Q: The target is a YncE family protein from Bacillus cereus: PFGIALSPNGLTAYVTNFGDNTVSIVNLTTQIITGTIPTFNFPVDIAISPDGLTAYVTNVGDNTVSIVNLTTQAITGTIPAFNFPAYLTLSPNGLTAYVTNHTGNTVSIVSLTTQAITGTISGFN

The starting antibody Fv is: VH: EVKLLESGPGLVQPSQTLSLTCTVSGFSLTSYRVSWVRQPPGKGLEWIAAINQQGDKYYNSALKSRLSINRDTSKSQVFLKMNSLQTEDTAIYFCTREPNRKSPAYWGPGTMVTVSS VL: DIQMTQSPPSLSASLGDKVTITCQASQDIFLILAWYQQKPGKAPRQLIRYISDLDLGTPSRFSGSGSGRDFSFSISNVASEDIASYYCLQYRLPSTFGAGTKLEIK

This is the structural model for those sequences.
């Protein structure tokens, strides 16, 4: 496992399983894995929207970010064209994501409304 | 039992379009990445294209302008088209299913494509 | 695309030798590196995934190591059935094979 994120209410955790291409769903009260979301591509990091309804998962295997509906527990789309997207975080309002690109030492700026990369910050090391 | 089987025309002429089909069984195309790999006679392996679990498509950048990969998940088939064939496109063409932690890689036996006038 | 530089292009070994093949990636590929064996006239067979994890049925005399950009594949106690070509594969998309190494037994 590589990444973990909590639902806003603190009762559920989501854990990326890099080698299995899945995300585990954990009930934090019982401390039991209660489900899995399949078909990722070497997932590393995960973040959850402030409303708790959407997760975003970085896939280093195909350079995408998966968009996950947490109610249906299913991938609903992908955002392509990253460059080794290792880590991500969301703006406090949930409208923008920032994704580190390990290759090239940049950060992609992602509009979560349009589900598209809108800019790149460079100059990191 | 997981199986992949390539089919294609065998002999084609230069400038024509190659159409290859990979028929799979024992797994769902929505669960595994499938790739095409070719090998010219006496030479090494060359990865050429893939379609992932969500249907996103990836191509070898040197060949991208001539390639198209598609699938029909209901028929368990993956298709590869390559336009503007040249004699250097002569190769055995394989389809393969990528492994994950719990499942190994699987390869078809390959189909020979000869490009000759 | 990520380039994989594999060396040497060929090896000649005696039975019982240890041989080592290397691959270098043009950029960091993390853990996403496999090693393949191909015998003449056959489809390739994956021996190792995730740099060092042996696939089921791969003899323990095969091993892999490395990190980041630099990877090695070794066969200890080379046997006659090991006559084959060997390839590294980085399998982030788009994927890339190394040029291959032909192993022959003296």
């Amino acid at each position: 496992p590589f990444g973990i994120a909590l639902s806003p209410n603190g009762l559920t955790a989501y854990v990326t399983n890099f080698g299995d291409n899945t995300v585990s769903i954990v009930n934090l009260t019982t401390q039991i894995i209660t489900g899995t979301i399949p078909t990722f591509n070497f997932p590393v990091d995960i973040a959850i929207s402030p409303d708790g309804l959407t997760a975003y998962v970085t896939n280093v295997g195909d350079n995408t970010v998966s968009i996950v509906n947490l109610t249906t527990q299913a991938i609903t789309g992908t955002i392509p064209a990253f460059n080794f997207p290792a880590y991500l975080t969301l703006s406090p309002n949930g409208l923008t994501a920032y994704v580190t690109n390990h290759t090239g030492n940049t950060v992609s700026i992602v509009s979560l409304t349009t589900q598209a990369i809108t800019g790149t910050i460079s100059g990191f090391n | 039992e997981v199986k992949l089987l390539e089919s294609g025309p065998g002999l084609v002429q230069p400038s024509q379009t190659l159409s290859l089909t990979c028929t799979v069984s024992g797994f769902s195309l929505t669960s595994y990445r499938v790739s095409w790999v070719r090998q010219p006679p006496g030479k090494g392996l060359e990865w050429i294209a893939a379609i992932n679990q969500q249907g996103d498509k990836y191509y070898n950048s040197a060949l991208k302008s001539r390639l198209s990969i598609n699938r029909d998940t209901s028929k368990s088939q993956v298709f590869l088209k390559m336009n503007s064939l040249q004699t250097e496109d002569t190769a055995i063409y394989f389809c393969t299913r990528e492994p994950n932690r719990k499942s190994p890689a699987y390869w078809g036996p390959g189909t020979m494509v000869t490009v000759s006038s | 695309d990520i380039q994989m530089t594999q060396s040497p292009p060929s090896l000649s070994a005696s039975l019982g030798d240890k041989v080592t093949i290397t691959c270098q990636a043009s950029q960091d590929i993390f853990l996403i590196l496999a090693w393949y064996q191909q015998k003449p006239g056959k489809a390739p067979r994956q021996l190792i995934r995730y740099i060092s994890d042996l696939d089921l049925g791969t003899p323990s005399r095969f091993s892999g190591s490395g990190s980041g950009r630099d990877f090695s594949f070794s066969i200890s106690n080379v046997a006659s059935e090991d006559i084959a070509s060997y390839y590294c594969l980085q399998y982030r998309l788009p994927s890339t094979f190394g040029a291959g190494t032909k192993l022959e037994i003296k």

How does it sit?

A: Nothing here has been measured; structures and binding outcomes alike are model predictions. Numbering is sequential along each chain, and residues without a VH or VL prefix are the target's.

VL F30, VL L31, VL I32, VL Y50 and VL Y91 cover an aromatic patch formed by F2, F18, F42 and F84. VH meets more polar ground, including D20, T39, N41, D62 and T78.

Q: Does VH D56->V + VL F30->M make it a weaker binder?

A: No, a stronger one is predicted, and it becomes the parent for the next step. The aspartate hydrogen-bonds to T78 but lies near the similarly charged D62; valine gives up that bond and probably relieves the repulsion. Methionine keeps the ring's contacts with F2, F18 and F84, perhaps fitting more flexibly. VH Q53 also gains a hydrogen bond to N41. Either substitution could be responsible.

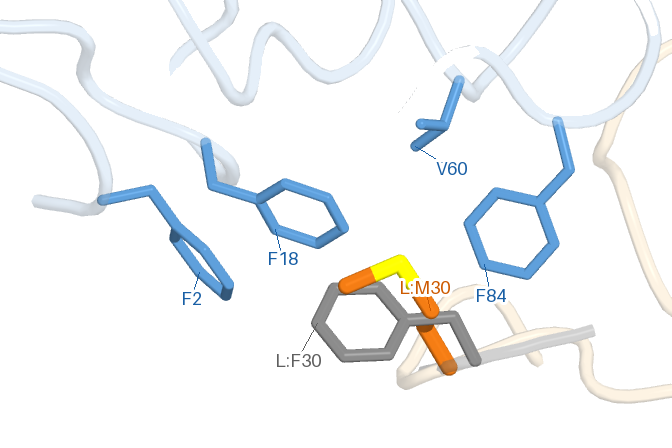
VL F30->M, with the old side chain gray, the new one orange, and target F2, F18, V60 and F84 blue. Only one of the repeated predictions is pictured each time, with dashes for its possible hydrogen bonds; the text counts only contacts that most of the models share.

Q: VH R33->N + VH Q54->T: good idea or bad for binding?

A: Good; predicted affinity rises, making this the new parent. Arginine only grazes N41 by now, whereas the shorter asparagine hydrogen-bonds to it. Threonine trades glutamine's bonds to T39 for one to T78, while VH Q53 picks up the T39 backbone. Compact polar groups may suit this surface.

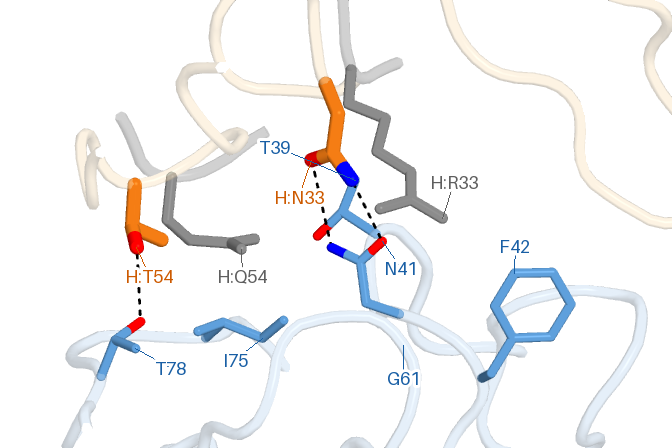
VH R33->N + VH Q54->T beside target T39, N41 and T78.

Q: Is VL M30->F + VL I32->L harmful or helpful?

A: Very harmful, the model suggests. Both positions keep their aromatic partners, but VL Y50 leaves F18, VH V56 leaves P80 and VL Q27 loses its bond to T103, despite gains elsewhere. Shape may matter as well as hydrophobicity.

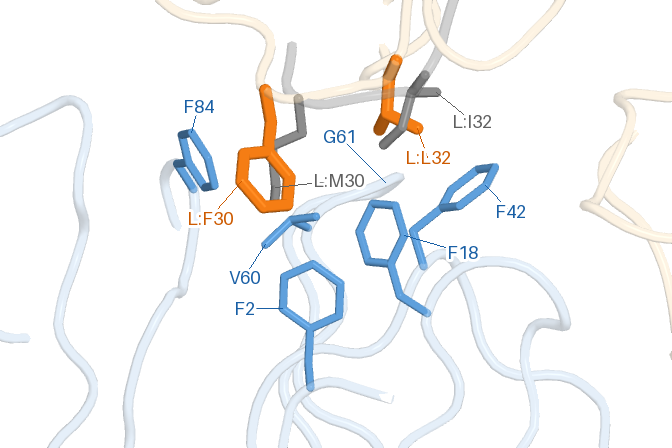
VL M30->F + VL I32->L among target F2, F18, F42 and F84.

Q: Does VH Y58->G + VL I32->N hold on as well as the parent?

A: No, far less well in the prediction, with no reliable pose. The substitutions remove a tyrosine that lies against D62 and bonds to its backbone, and put a polar amide where isoleucine covers F18 and F42. Either could be costly.

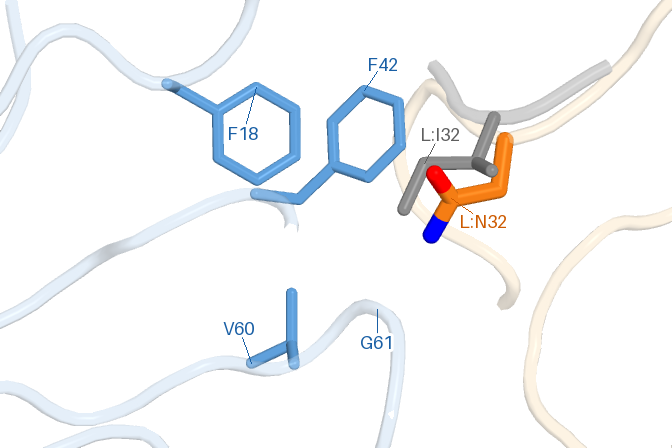
VL I32->N, overlaid on the parent's pose, near target F18 and F42.

Q: Would VH Q53->Y + VL Y50->H be worth keeping?

A: No, predicted binding declines. The new tyrosine keeps the T39 backbone bond and reaches F40, but N41 loses its bonds to both VH 53 and VH N33. The smaller histidine retains F42 while releasing F18 and G19, and the parent's salt bridge from VH K102 to D20 disappears.

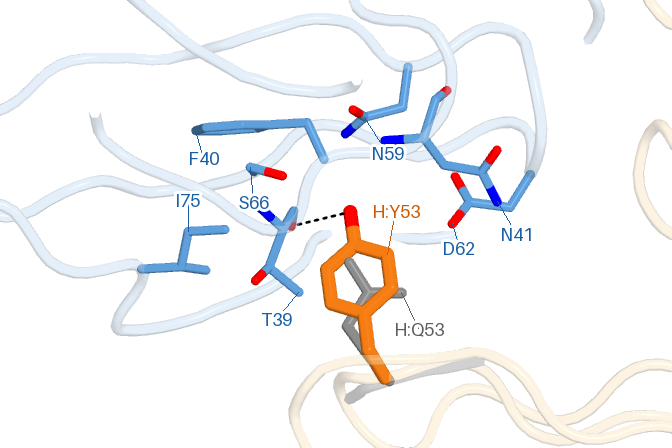
VH Q53->Y beside target T39, F40 and N41.

Q: Does VH R101->Y + VL Y91->E weaken binding?

A: Yes, greatly, by prediction. VH 101 keeps its backbone bond to G19, but VH K102 loses its salt bridge. Glutamate abandons the ring's contact with F42, and VL Y50 slips off F18 and G19. An acid probably suits this nonpolar patch poorly.

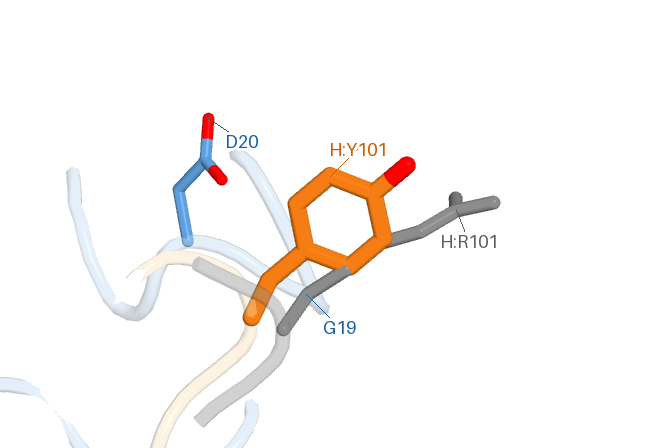
VH R101->Y beside target G19 and D20.

Q: VL Q27->P + VL Y91->G: good idea or bad?

A: Bad; modelled binding drops. Proline cannot supply glutamine's hydrogen bond to T103, and glycine has no side chain to rest on F42.

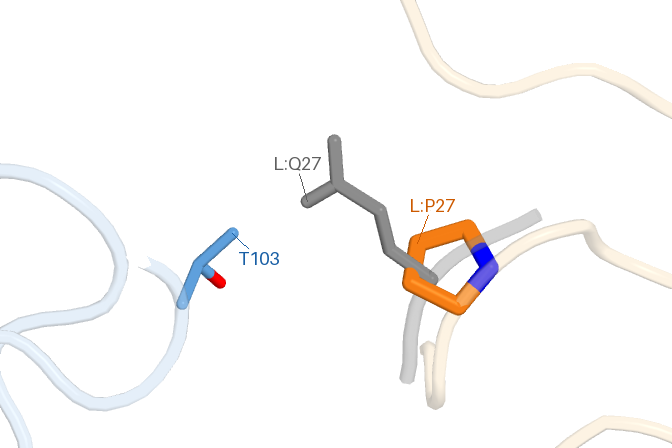
VL Q27->P near target T103.

Q: Is VH Y58->R + VL Y50->K harmful or helpful?

A: Severely harmful, as modelled, and the new contacts are uncertain. Flexible positive side chains may be poor replacements for rings lying against D62 and against F18, G19 and F42, even though D62 is acidic.

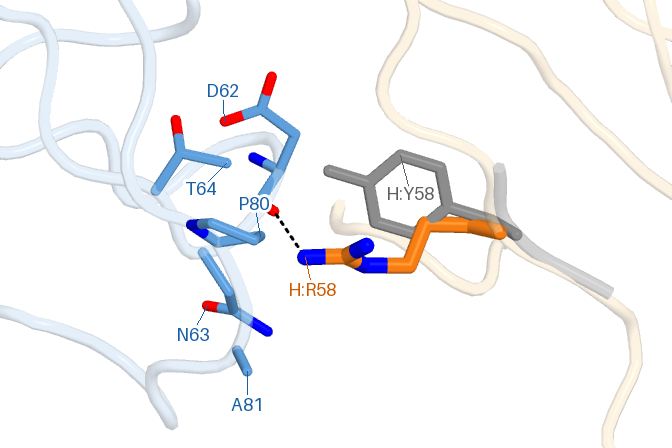
VH Y58->R near target D62, N63 and T64.

Q: Does VH S31->N + VL I32->Y hold on as well?

A: No, its predicted grip is much weaker, and no trustworthy placement emerges. The parent's serine only brushes T39, so tyrosine crowding isoleucine's space against F18 and F42 is a plausible, unproven cause.

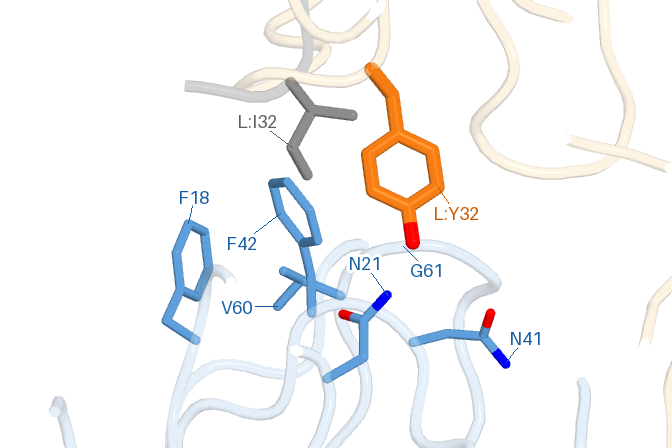
VL I32->Y near target F18, F42 and V60.

Q: Would VH S31->T + VH N100->S be worth adopting?

A: Not especially; computed binding barely changes, so the parent stays. Threonine, with its extra methyl, settles against T39, while VL L31 loses F18. Serine, like the asparagine it replaces, only skims G19, N21 and F42.

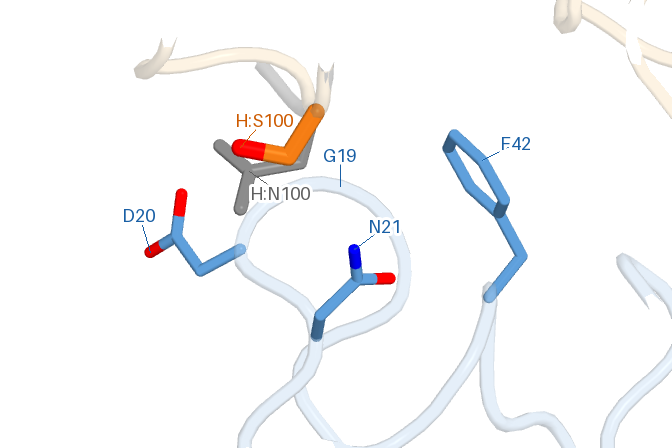
VH N100->S near target G19, D20, N21 and F42.

Q: Does VL I32->E + VL R92->N make a weaker binder?

A: Yes, a far weaker one is predicted, its pose unresolved. Glutamate would bring charge against F18 and F42. Asparagine is probably too short to mimic arginine, which bonds to N63 and the V60 backbone while leaning on F84.

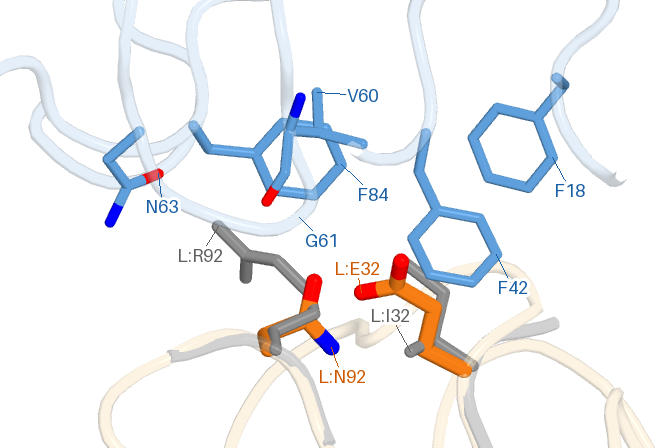
VL I32->E + VL R92->N, overlaid on the parent's pose, near target F18, F42, N63 and F84.

Q: VH N33->R + VL M30->F: good idea or bad?

A: Bad; predicted binding falls sharply with these starting residues restored. Arginine forfeits the N41 hydrogen bond. Phenylalanine touches the same rings as methionine, but VL Y50 again leaves F18 and VH V56 leaves P80, hinting that the rigid ring shifts the fit.

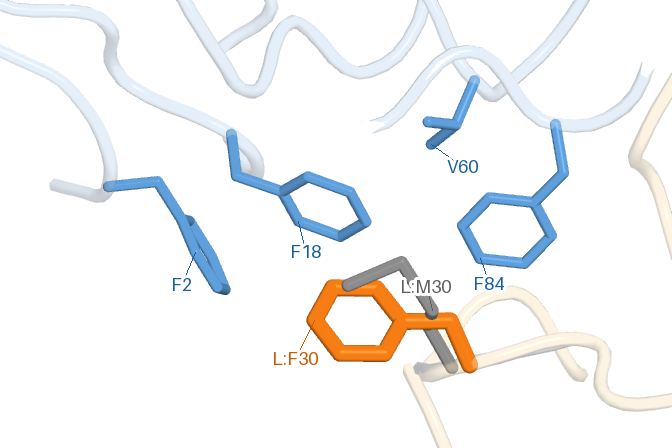
VL M30->F among target F2, F18, V60 and F84.

Q: Is VH Y58->N + VL R92->S harmful or helpful?

A: Very harmful, according to the model. Asparagine loses tyrosine's bond to the D62 backbone. Serine keeps F84 but drops the bonds to V60 and N63. VH T54 also loses its T78 bond, and new packing elsewhere apparently cannot compensate.

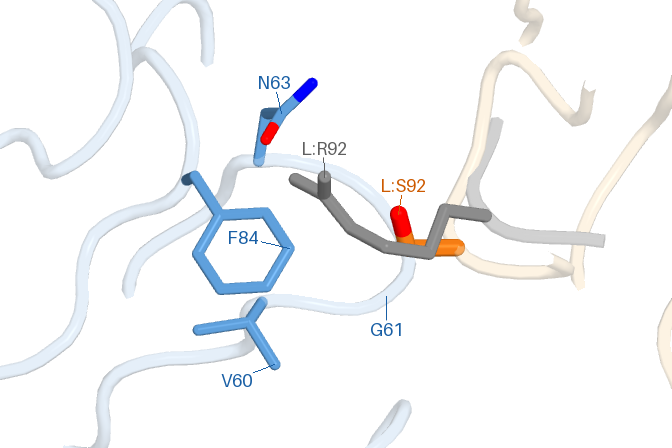
VL R92->S beside target V60, G61, N63 and F84.

Q: Does VH Y58->L + VL L31->I hold on as well as the parent?

A: No, it is expected to hold far less well. Isoleucine preserves the F18 contact, but leucine at VH 58 scarcely reaches D62 and lacks a hydroxyl for its backbone. Hydrophobic bulk alone seems insufficient there.

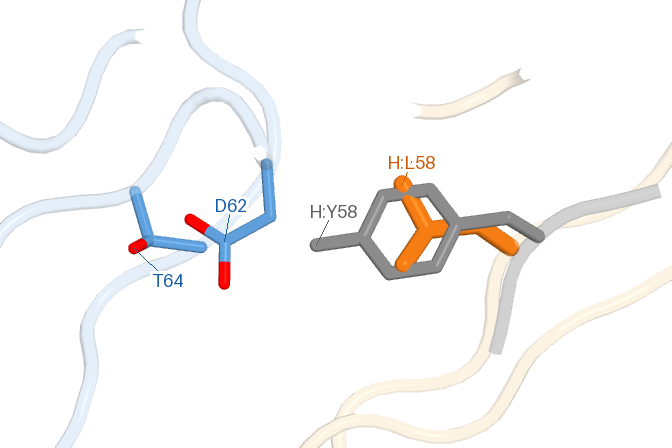
VH Y58->L near target D62 and T64.

Q: Would VL Y50->S + VL Y91->R be worth keeping?

A: No, modelled binding declines. Arginine still lies against F42, but the small serine loses tyrosine's contacts with F18, G19 and F42. VH K102 also parts from D20.

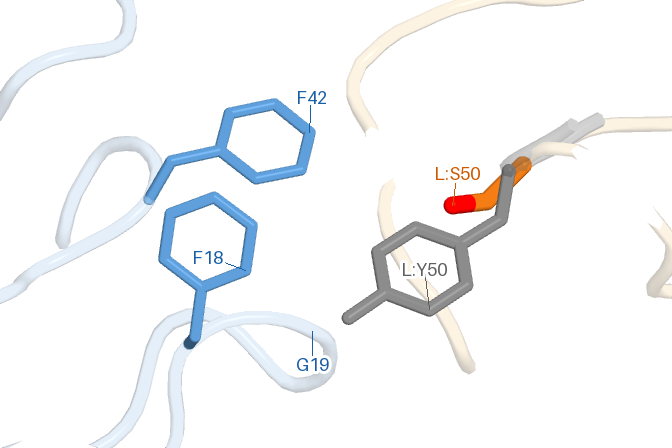
VL Y50->S near target F18, G19 and F42.

Q: Does VH K57->T + VH E98->A weaken binding?

A: No, predicted binding strengthens, and both are kept. Neither position makes lasting contact with the target before or after, so contacts do not explain the gain.

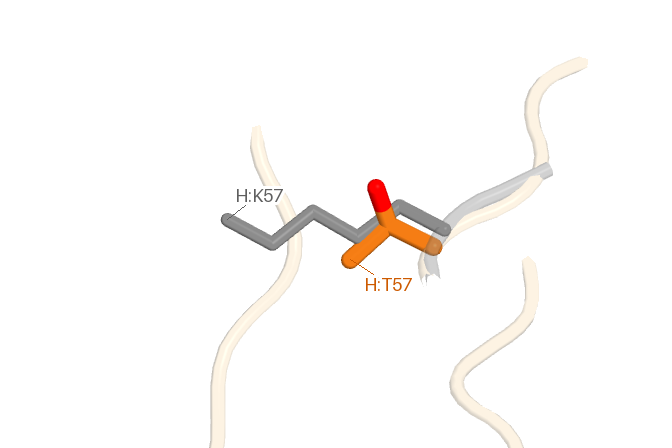
VH K57->T, with no target residue close enough to draw.

Q: Which design comes out best?

A: The one carrying VH R33->N + VH Q54->T + VH D56->V + VH K57->T + VH E98->A + VL F30->M: VH: EVKLLESGPGLVQPSQTLSLTCTVSGFSLTSYNVSWVRQPPGKGLEWIAAINQTGVTYYNSALKSRLSINRDTSKSQVFLKMNSLQTEDTAIYFCTRAPNRKSPAYWGPGTMVTVSS VL: DIQMTQSPPSLSASLGDKVTITCQASQDIMLILAWYQQKPGKAPRQLIRYISDLDLGTPSRFSGSGSGRDFSFSISNVASEDIASYYCLQYRLPSTFGAGTKLEIK

It is predicted to bind far better than the start, with moderate confidence in its interface.

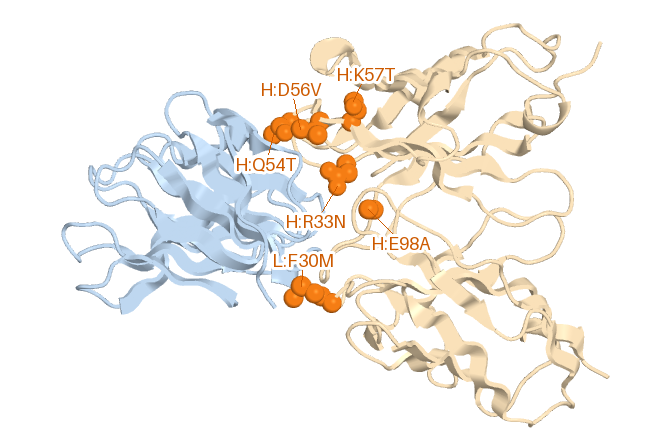
The final complex, target pale blue and binder pale orange, with side chains that differ from the start as orange spheres.

Q: What does this target want from a binder?

A: The substitutions come in pairs, so individual preferences are inferences. On the aromatic patch, the predictions favor flexible methionine at VL 30, isoleucine at VL 32, and tyrosines at VL 50 and VL 91. Around V60 to N63, they favor the long hydrogen-bonding reach of VH Y58 and VL R92. Small polar VH N33 and VH T54 suit the surface near N41 and T78, nonpolar VH V56 covers T78 and P80, and positive VH K102 pairs with D20.

The predictions argue against an acid at VH 56 beside D62, phenylalanine at VL 30, and shrinking or charging the side chains that cover the aromatic patch. Every variant replacing VH Y58 or VL I32 fares far worse in the model, so those two are best preserved.